# A nanobody against a Panacea domain protein

A tryptophan in a surface loop is the landmark of this site on an antitoxin SocA-like Panacea domain-containing protein from the TACK group. Nearby lie a loop tyrosine, two helical phenylalanines and several acidic side chains. The binder is a 112-residue nanobody. All structures, and the effects of all mutations, are computed rather than measured.

Target sequence: MKNVMVRRIFKVFIRRRETVEASDRLRVLASFIRFLEESLNYKFNVNREFEKRFLLQKYVFLARLFGLDMGYRFSLYLYGPYSSELADDYYEVAKKRGLALTPLPNTFEREGFINLVKDKDSTWLEIASSIILVKERYPNLSGEEAYNVLRFSKPWLSKELFDEVYYVLEGKRVIG

Starting nanobody: EVQLVESGGGLVQAGGSLRLSCVASGIIFVYYSRAWYRQPPGNERDWVATIRFARIFYADSVKGRFTVSRDNAKNTLYLQMNSLEPEDTATYYCWDKNNKIWGQGTLVTVSS

Co-folded model of the target and the binder:
Amino acid sequence: MKNVMVRRIFKVFIRRRETVEASDRLRVLASFIRFLEESLNYKFNVNREFEKRFLLQKYVFLARLFGLDMGYRFSLYLYGPYSSELADDYYEVAKKRGLALTPLPNTFEREGFINLVKDKDSTWLEIASSIILVKERYPNLSGEEAYNVLRFSKPWLSKELFDEVYYVLEGKRVIG
Amino acid sequence: EVQLVESGGGLVQAGGSLRLSCVASGIIFVYYSRAWYRQPPGNERDWVATIRFARIFYADSVKGRFTVSRDNAKNTLYLQMNSLEPEDTATYYCWDKNNKIWGQGTLVTVSS
Repeated sequence: MKNVMVRRIFKVFIRRRETVEASDRLRVLASFIRFLEESLNYKFNVNREFEKRFLLQKYVFLARLFGLDMGYRFSLYLYGPYSSELADDYYEVAKKRGLALTPLPNTFEREGFINLVKDKDSTWLEIASSIILVKERYPNLSGEEAYNVLRFSKPWLSKELFDEVYYVLEGKRVIG
Repeated sequence: EVQLVESGGGLVQAGGSLRLSCVASGIIFVYYSRAWYRQPPGNERDWVATIRFARIFYADSVKGRFTVSRDNAKNTLYLQMNSLEPEDTATYYCWDKNNKIWGQGTLVTVSS
């Protein structure tokens, strides 16, 4: 009985140690943004284009699945997963000049990440990240149950479009 | 504060056409998700069409007859309605998902 309680506390403590430290997080985020600009048709801009901020939220969320977890907490918003902590940080990245870049961790599976997100538009990424977050929160949901959850706030989301995205996610083994 | 104002409604004969406008006012002039809904007399508000980023989606009942377009310089969303049927009679509303606001609506009446 005591060992189970100690293991639960230890498990929580170990999980916190796997995240990037807050002071290093800003430099890792800046390096990730550069990676996005070099590897994708992405231009970092926090001022005039809401879509650029939207995309960064989705890219950071999805990078967690490929070994880059910067420790941001995501909630399911109207536009899929969103982190206010990430928003604060990318405004700081936009303000600061000369941030020292750091190599992205060796755990980051760059090619797998690129294969998932390359040539995908903002709507596809919203659907995909929303499916992933719902399945993380409710692992036992069937595909049809996940669709019903999402269509409540997304009347434009047809079953056909959902299934198209869902099949890609299953094929890439980012959902179970 | 963002406000939406619909216009262009009116009385039209079956088979006719109308173009509705939804003008957004405020500091935010370009949104990636905006929609048209309609409320037939005595019924609930039904989804008609959504424009989001580069994609446009239509309800099955209006596909091929209705077309959504956007003029970002004028902060205006349009709904071109062709081949109108009496069943299209409704108050048409513009919805902005970012600001979670509705317009006041514009009445379309299609006579047989």

Numbering is sequential along each chain and follows no antibody scheme. In the starting model, the binder's framework W47 and CDR2 residues T50, R52 and F57 gather around the target's tryptophan, W156. Binder R52 and R55 form salt bridges with target E126 and D121, while binder F53 rests against target E51, F54 and S122. The binder's CDR1 and CDR3 meet the target's loop tyrosine, Y79.

Each mutant is made from the working design, the best so far, and compared with it.

## 1. Y32F/K97D/N98L

On this prediction, Y32F/K97D/N98L would make binding much stronger. In CDR3, K97 touches target L78 and Y79 and hydrogen-bonds to the L78 backbone, but sits near the like charge of target K154. D97 gives up most of that contact and removes the positive charge. N98 hydrogen-bonds to target Y79; L98 does so through its backbone and lays a hydrophobic side chain against target F50 and Y79. In CDR1, the ring at 32 moves from those two aromatics to target E51.

Less repulsion and better nonpolar contact are plausible causes, although binder R52 now approaches K154 and loses its hydrogen bond to target T123. The three mutations share the credit, and all enter the working design.

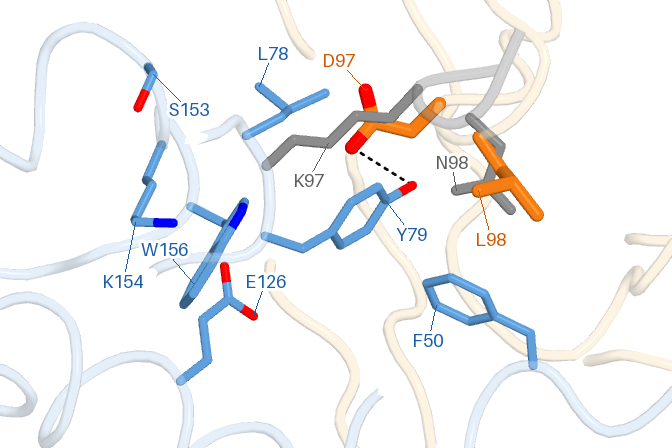
K97D and N98L near target F50, L78, Y79 and K154, with old side chains in gray, new ones in orange and target residues in blue. In every panel, a dashed line is a polar contact in that particular model; a bond that most other predictions lack is treated as absent in the text.

## 2. F29Y/R52N

With F29Y/R52N, predicted binding deteriorates sharply, and the binder can no longer be placed reliably. F29 in CDR1 has no lasting contact with the target, whereas R52 pairs with target E126 and lies against Y79 and W156. Asparagine has neither the reach nor the charge of arginine, making R52N the likelier cause.

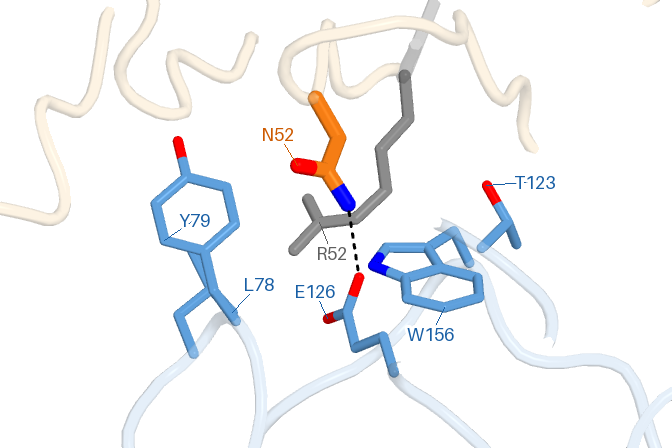
R52N with target Y79, T123, E126 and W156.

## 3. F32Q/F53K/D97H

The F32Q/F53K/D97H mutant probably binds far worse, and its modelled position is uncertain. F53 had nestled among target F50, E51, F54 and S122, and F32 had leaned on target E51. Replacing both rings with flexible polar chains plausibly strips away useful nonpolar surface. D97 had only grazed target L78 and Y79, and the effect of histidine there cannot be separated out.

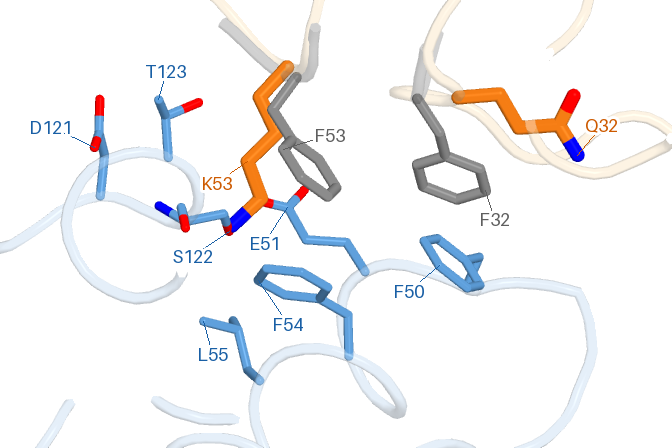
F53K and F32Q, laid onto the earlier design's pose, beside target F50, E51, F54 and S122.

## 4. S33Q/R55K

Under S33Q/R55K, binding is predicted to be severely impaired. Glutamine at 33 in CDR1 touches target Y79, as serine did. K55 keeps the salt bridge to target D121 but lacks arginine's contact with T123. Binder R52 regains its hydrogen bond to T123, while both R52 and L98 lose packing against Y79. Preserving the charge at 55 is not enough to protect this mutant.

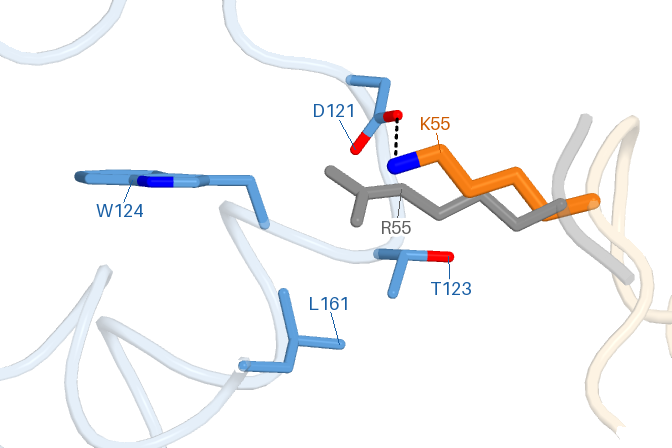
R55K beside target D121, T123 and W124.

## 5. F29T/R55K/F57Y

Adding F29T/R55K/F57Y is expected to make binding much weaker. Position 29 stays clear of the target, and K55 again keeps D121 but loses T123. F57 had spanned target W156 and L161; tyrosine, with its extra hydroxyl, touches only W156. Binder S33 and R52 also withdraw from target Y79. Suspicion falls on R55K, shared with the previous mutant, though neither isolates it.

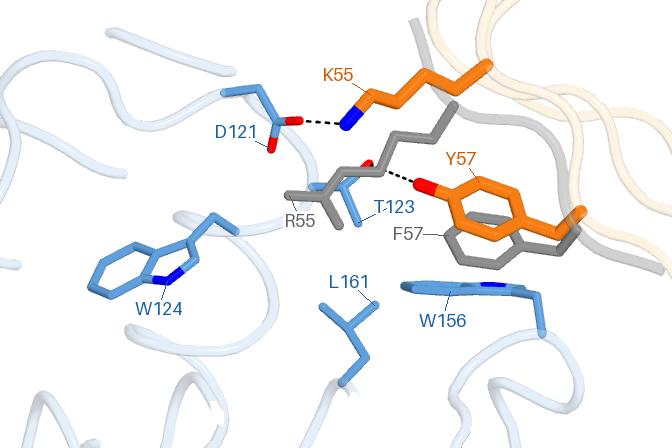
F57Y and R55K near target D121, T123, W156 and L161.

## 6. Y31W/S33E

Y31W/S33E may render the binder more potent, according to the model. Neither new CDR1 side chain makes much contact. Y31 had brushed target R48 and E49, and W31 holds on to neither. E33 only skims target Y79 and W156, where serine had rested against Y79.

The gains lie elsewhere: binder V30 reaches target F50, F32 reaches Y79, and R52 hydrogen-bonds to T123 and leaves the vicinity of K154. Binder R52 and L98 lose packing against Y79. The benefit may therefore come from a resettling of the loops. Both mutations join the working design.

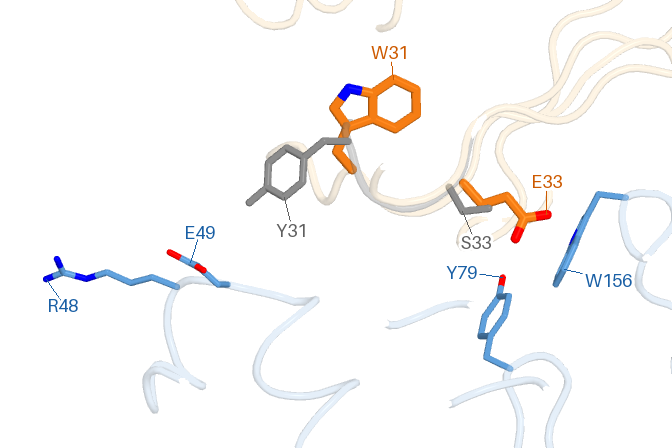
Y31W and S33E with target R48, E49, Y79 and W156.

## 7. T50I/R52L/L98F

On this prediction, T50I/R52L/L98F would weaken binding greatly, leaving no dependable arrangement of the complex. Leucine at 52 can supply neither the salt bridge to target E126 nor the side-chain hydrogen bond to T123, which may be explanation enough. T50 had touched target W156, and L98 had made a backbone hydrogen bond to Y79; the effects of enlarging them are unresolved.

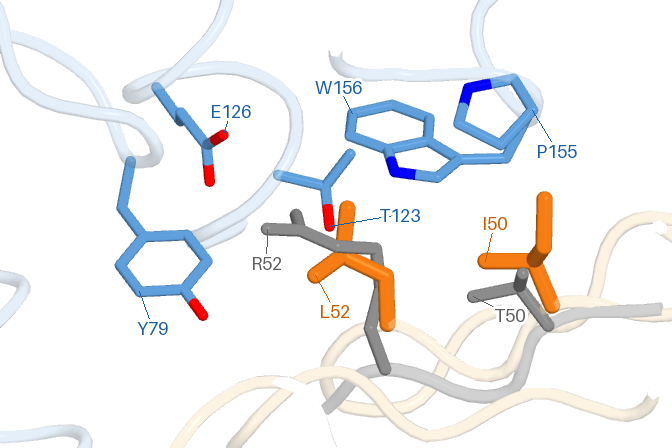
R52L and T50I, laid onto the earlier design's pose, near target T123, E126 and W156.

## 8. F32L/F57W/D97N

With F32L/F57W/D97N, computed binding falls far below that of the working design. L32 keeps target F50 but loses Y79. W57 keeps target W156 and exchanges L161 for T123. D97, which by now hydrogen-bonds to target Y79 through both backbone and side chain, becomes an asparagine that only touches L78. Binder V30 also leaves F50, although E33 gains contact with Y79. The bulky indole at 57 may fit poorly, but several changes compete for the blame.

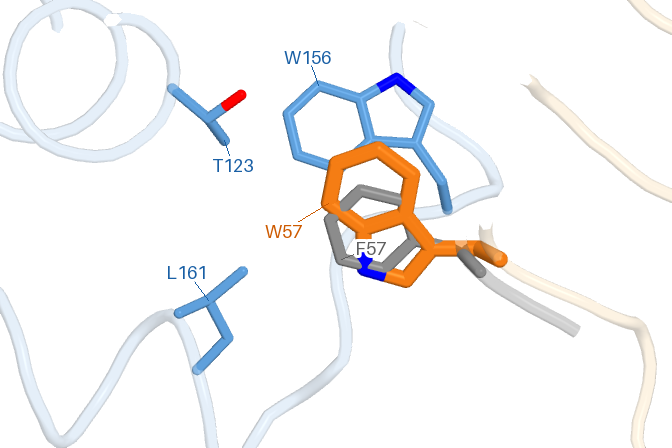
F57W among target T123, W156 and L161.

## 9. F57L/D97P/K100G

The F57L/D97P/K100G mutant probably binds better in the model. L57 keeps target W156 and lets go of L161. P97 gives up aspartate's hydrogen bonds to target Y79 and only grazes L78 and Y79, while G100 removes a CDR3 lysine that had scarcely reached them. Binder E33 now hydrogen-bonds to Y79, and V30 leaves target F50.

E33 may take over the role of D97, and proline may stiffen CDR3, but the contacts alone do not explain the gain. They do show that losing L161 and the hydrogen bonds from 97 can be tolerated. All three mutations are carried forward.

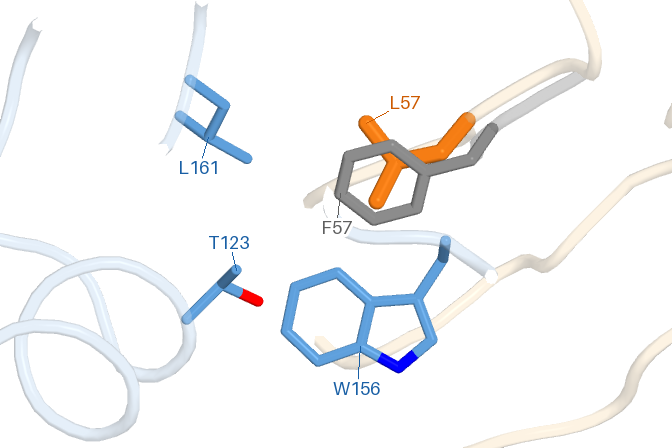
F57L among target T123, W156 and L161.

## 10. R55T/L98I

Under R55T/L98I, predicted binding is heavily impaired. T55 hydrogen-bonds to target D121 and T123 and still rests against T123, but the salt bridge is gone. L98, by now only lightly touching target F50 and Y79, becomes an isoleucine that skims Y79 alone. Neutral hydrogen bonds seem a poor substitute for arginine's ion pair, though I98 may contribute to the loss.

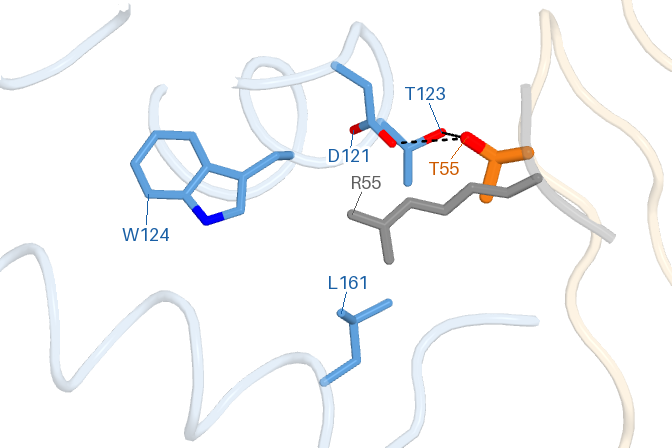
R55T beside target D121, T123 and W124.

## 11. V30S/R55S/L98P

Adding V30S/R55S/L98P is expected to make binding weaker. S55 hydrogen-bonds to target T123 but no longer engages D121. S30 loses valine's faint contact with target R48, and P98 merely brushes Y79. The missing salt bridge is again a likely cost, though the contacts do not show why this mutant suffers less than the previous one.

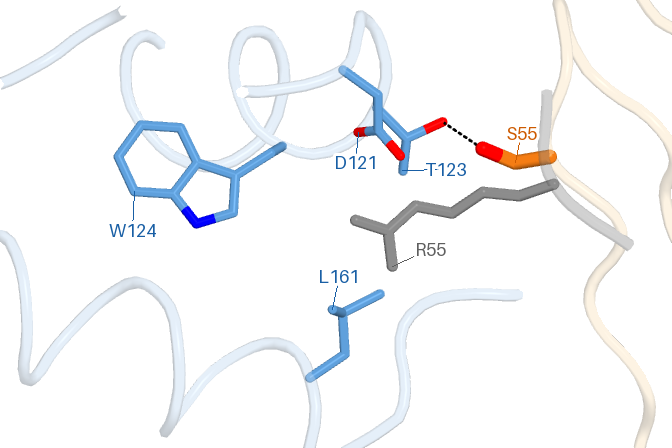
R55S beside target D121, T123 and W124.

## 12. F32L/L98M

F32L/L98M may leave the binder about equally potent, as modelled. L32 keeps target F50 but loses E51, and binder F53 slips off F50. Meanwhile, flexible M98 settles against target F50 and Y79, which leucine had only grazed. The gains and losses around these rings may cancel. The result also suggests that F32L was not the main problem in mutant 8. The working design is unchanged.

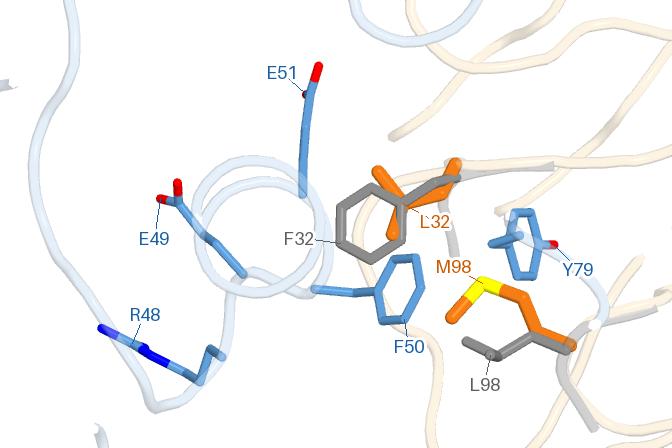
F32L and L98M near target F50, E51 and Y79.

## 13. E33K/R52K/L98V

On this prediction, E33K/R52K/L98V would make binding far weaker, with no trustworthy placement of the binder. Lysine keeps the charge at 52 but lacks the flat guanidinium group, which can share hydrogen bonds between target E126 and T123 while arginine lies against W156. E33K also reverses the charge of the residue bonded to target Y79, and V98 shortens a marginal contact, so the loss cannot be assigned to 52 alone.

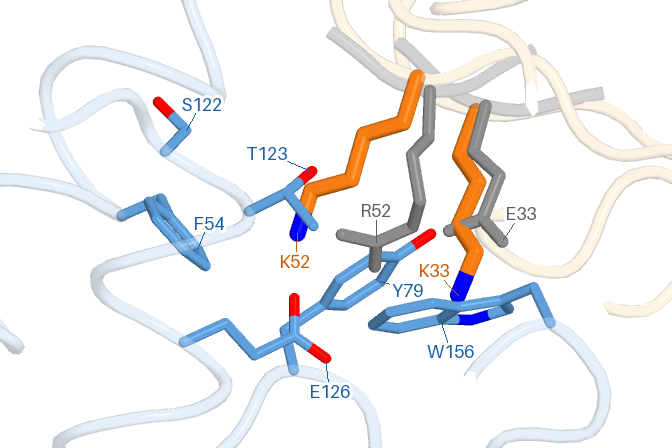
R52K and E33K, laid onto the earlier design's pose, with target Y79, T123, E126 and W156.

## 14. R52P/L57G

With R52P/L57G, predicted binding deteriorates steeply, and the model finds no convincing complex. Both original side chains lie against target W156, and R52 also holds T123 and E126. Proline and glycine cannot reproduce those interactions and may distort the CDR2 backbone as well.

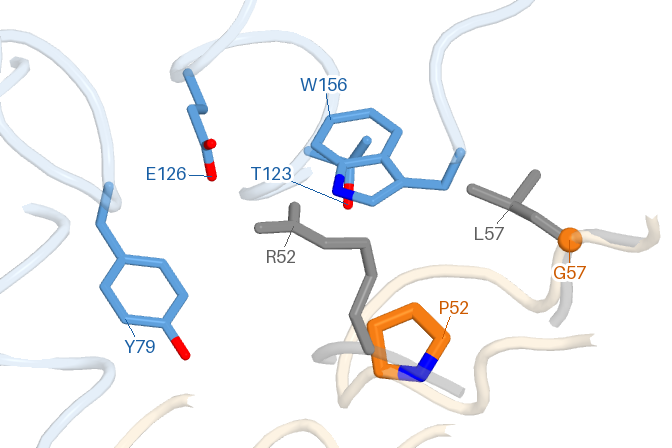
R52P and L57G, laid onto the earlier design's pose, near target T123, E126 and W156.

## 15. F53Y/R55Y

The F53Y/R55Y mutant probably binds far worse, with its modelled orientation left in doubt. Tyrosine at 55 cannot form a salt bridge with target D121. At 53, it adds a hydroxyl to a ring already surrounded by target F50, E51, F54 and S122, where space may be short. Either change could be responsible.

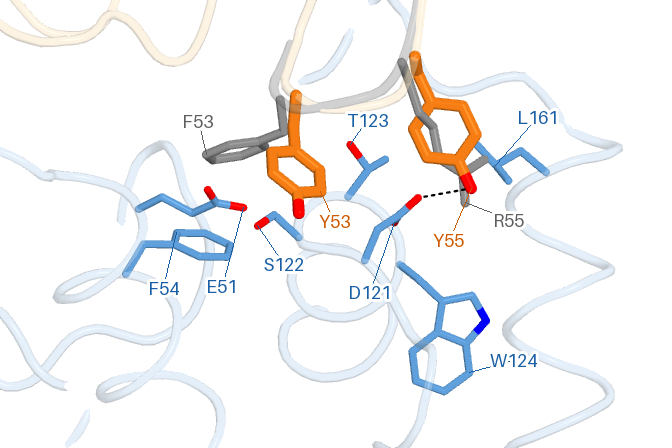
F53Y and R55Y beside target E51, F54, D121, S122 and T123.

## 16. E33Q/R55S/L57Y

Under E33Q/R55S/L57Y, computed binding is greatly impaired, and the binder shifts on the target. Q33 touches target Y79 without glutamate's hydrogen bond, S55 loses hold of both D121 and T123, and Y57 stays against W156. Losing polar anchors in two loops together may be what lets the binder move.

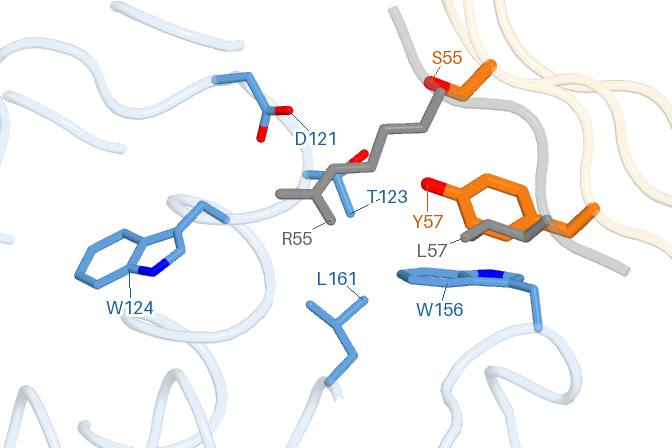
R55S and L57Y near target D121, T123, W156 and L161.

## 17. I27M/R55K/L98W

Adding I27M/R55K/L98W should, by the model's estimate, make binding weaker. Position 27 in CDR1 remains off the interface. K55 this time keeps both the salt bridge to target D121 and the contact with T123, and W98 meets target F50 and Y79 more fully than leucine. These contacts do not account for the decline. Arginine may pair with D121 in a better geometry than lysine, which would fit all the R55K mutants.

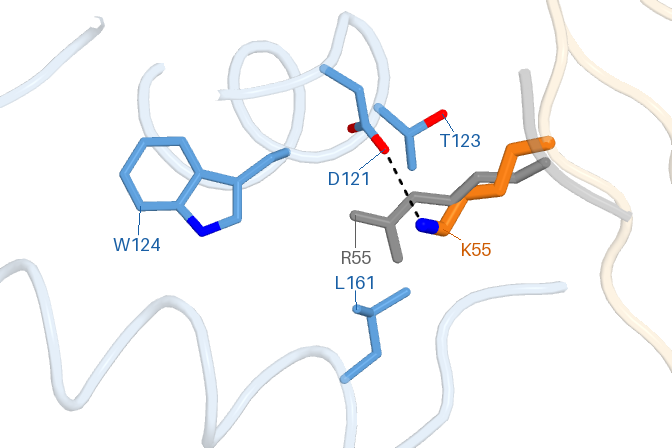
R55K beside target D121, T123 and W124.

## 18. F32D/F53I

F32D/F53I may render the binder far less potent, on this prediction. D32 loses the ring's contacts with target F50 and E51, and its negative charge is ill suited to a neighboring glutamate. I53 still touches target F50 and E51 but no longer reaches F54 or S122. Binder E33 trades its hydrogen bond to target Y79 for simple contact, and binder A54 gains a contact with target D121. The two phenylalanines appear to cover this helical patch better than their replacements.

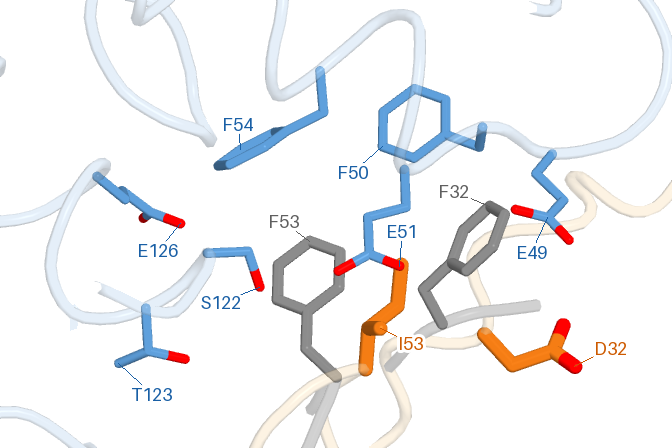
F53I and F32D with target F50, E51, F54 and S122.

## The final design

The best design is mutant 9, which differs from the start by Y31W/Y32F/S33E/F57L/K97P/N98L/K100G. Its interface is modelled with confidence, and its predicted binding is far stronger than that of the starting nanobody.

Final sequence: EVQLVESGGGLVQAGGSLRLSCVASGIIFVWFERAWYRQPPGNERDWVATIRFARILYADSVKGRFTVSRDNAKNTLYLQMNSLEPEDTATYYCWDPLNGIWGQGTLVTVSS

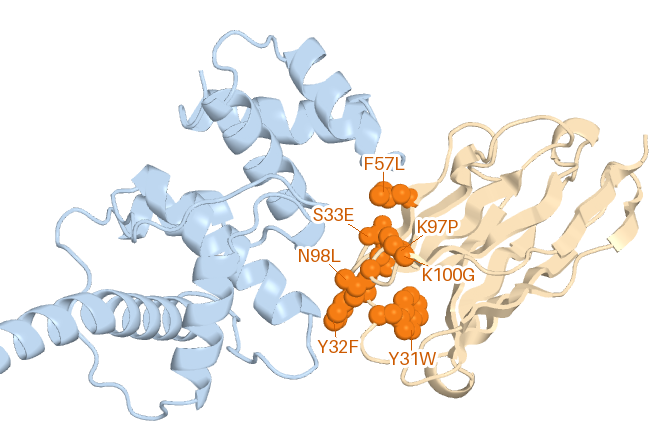
The whole final complex, with the target in pale blue, the binder in pale orange and side chains that differ from the start as orange spheres.

## What this target wants from a binder

The predictions favor an interface carried by CDR2, though every mutant changes several positions and each preference is an inference. Binder 52 wants arginine, reaching target E126, T123 and W156; no mutant lacking it can be placed reliably. Binder 55 also wants arginine, paired with target D121. Binder 53 is best served by phenylalanine against target F50, E51, F54 and S122.

Binder W47, T50 and L57 surround target W156, with leucine or phenylalanine suitable at 57. In CDR1, the predictions favor a hydrophobic side chain at 32 against target F50 and a glutamate at 33 that hydrogen-bonds to target Y79. CDR3 needs little direct contact: proline at 97, leucine or methionine at 98 and glycine at 100 are all accommodated.

The changes to avoid are any replacement of either arginine, even by lysine; any loss of F53; polar or charged residues at 32; and tyrosine, tryptophan or glycine at 57. A positive charge at 97, close to target K154, is probably also best left out.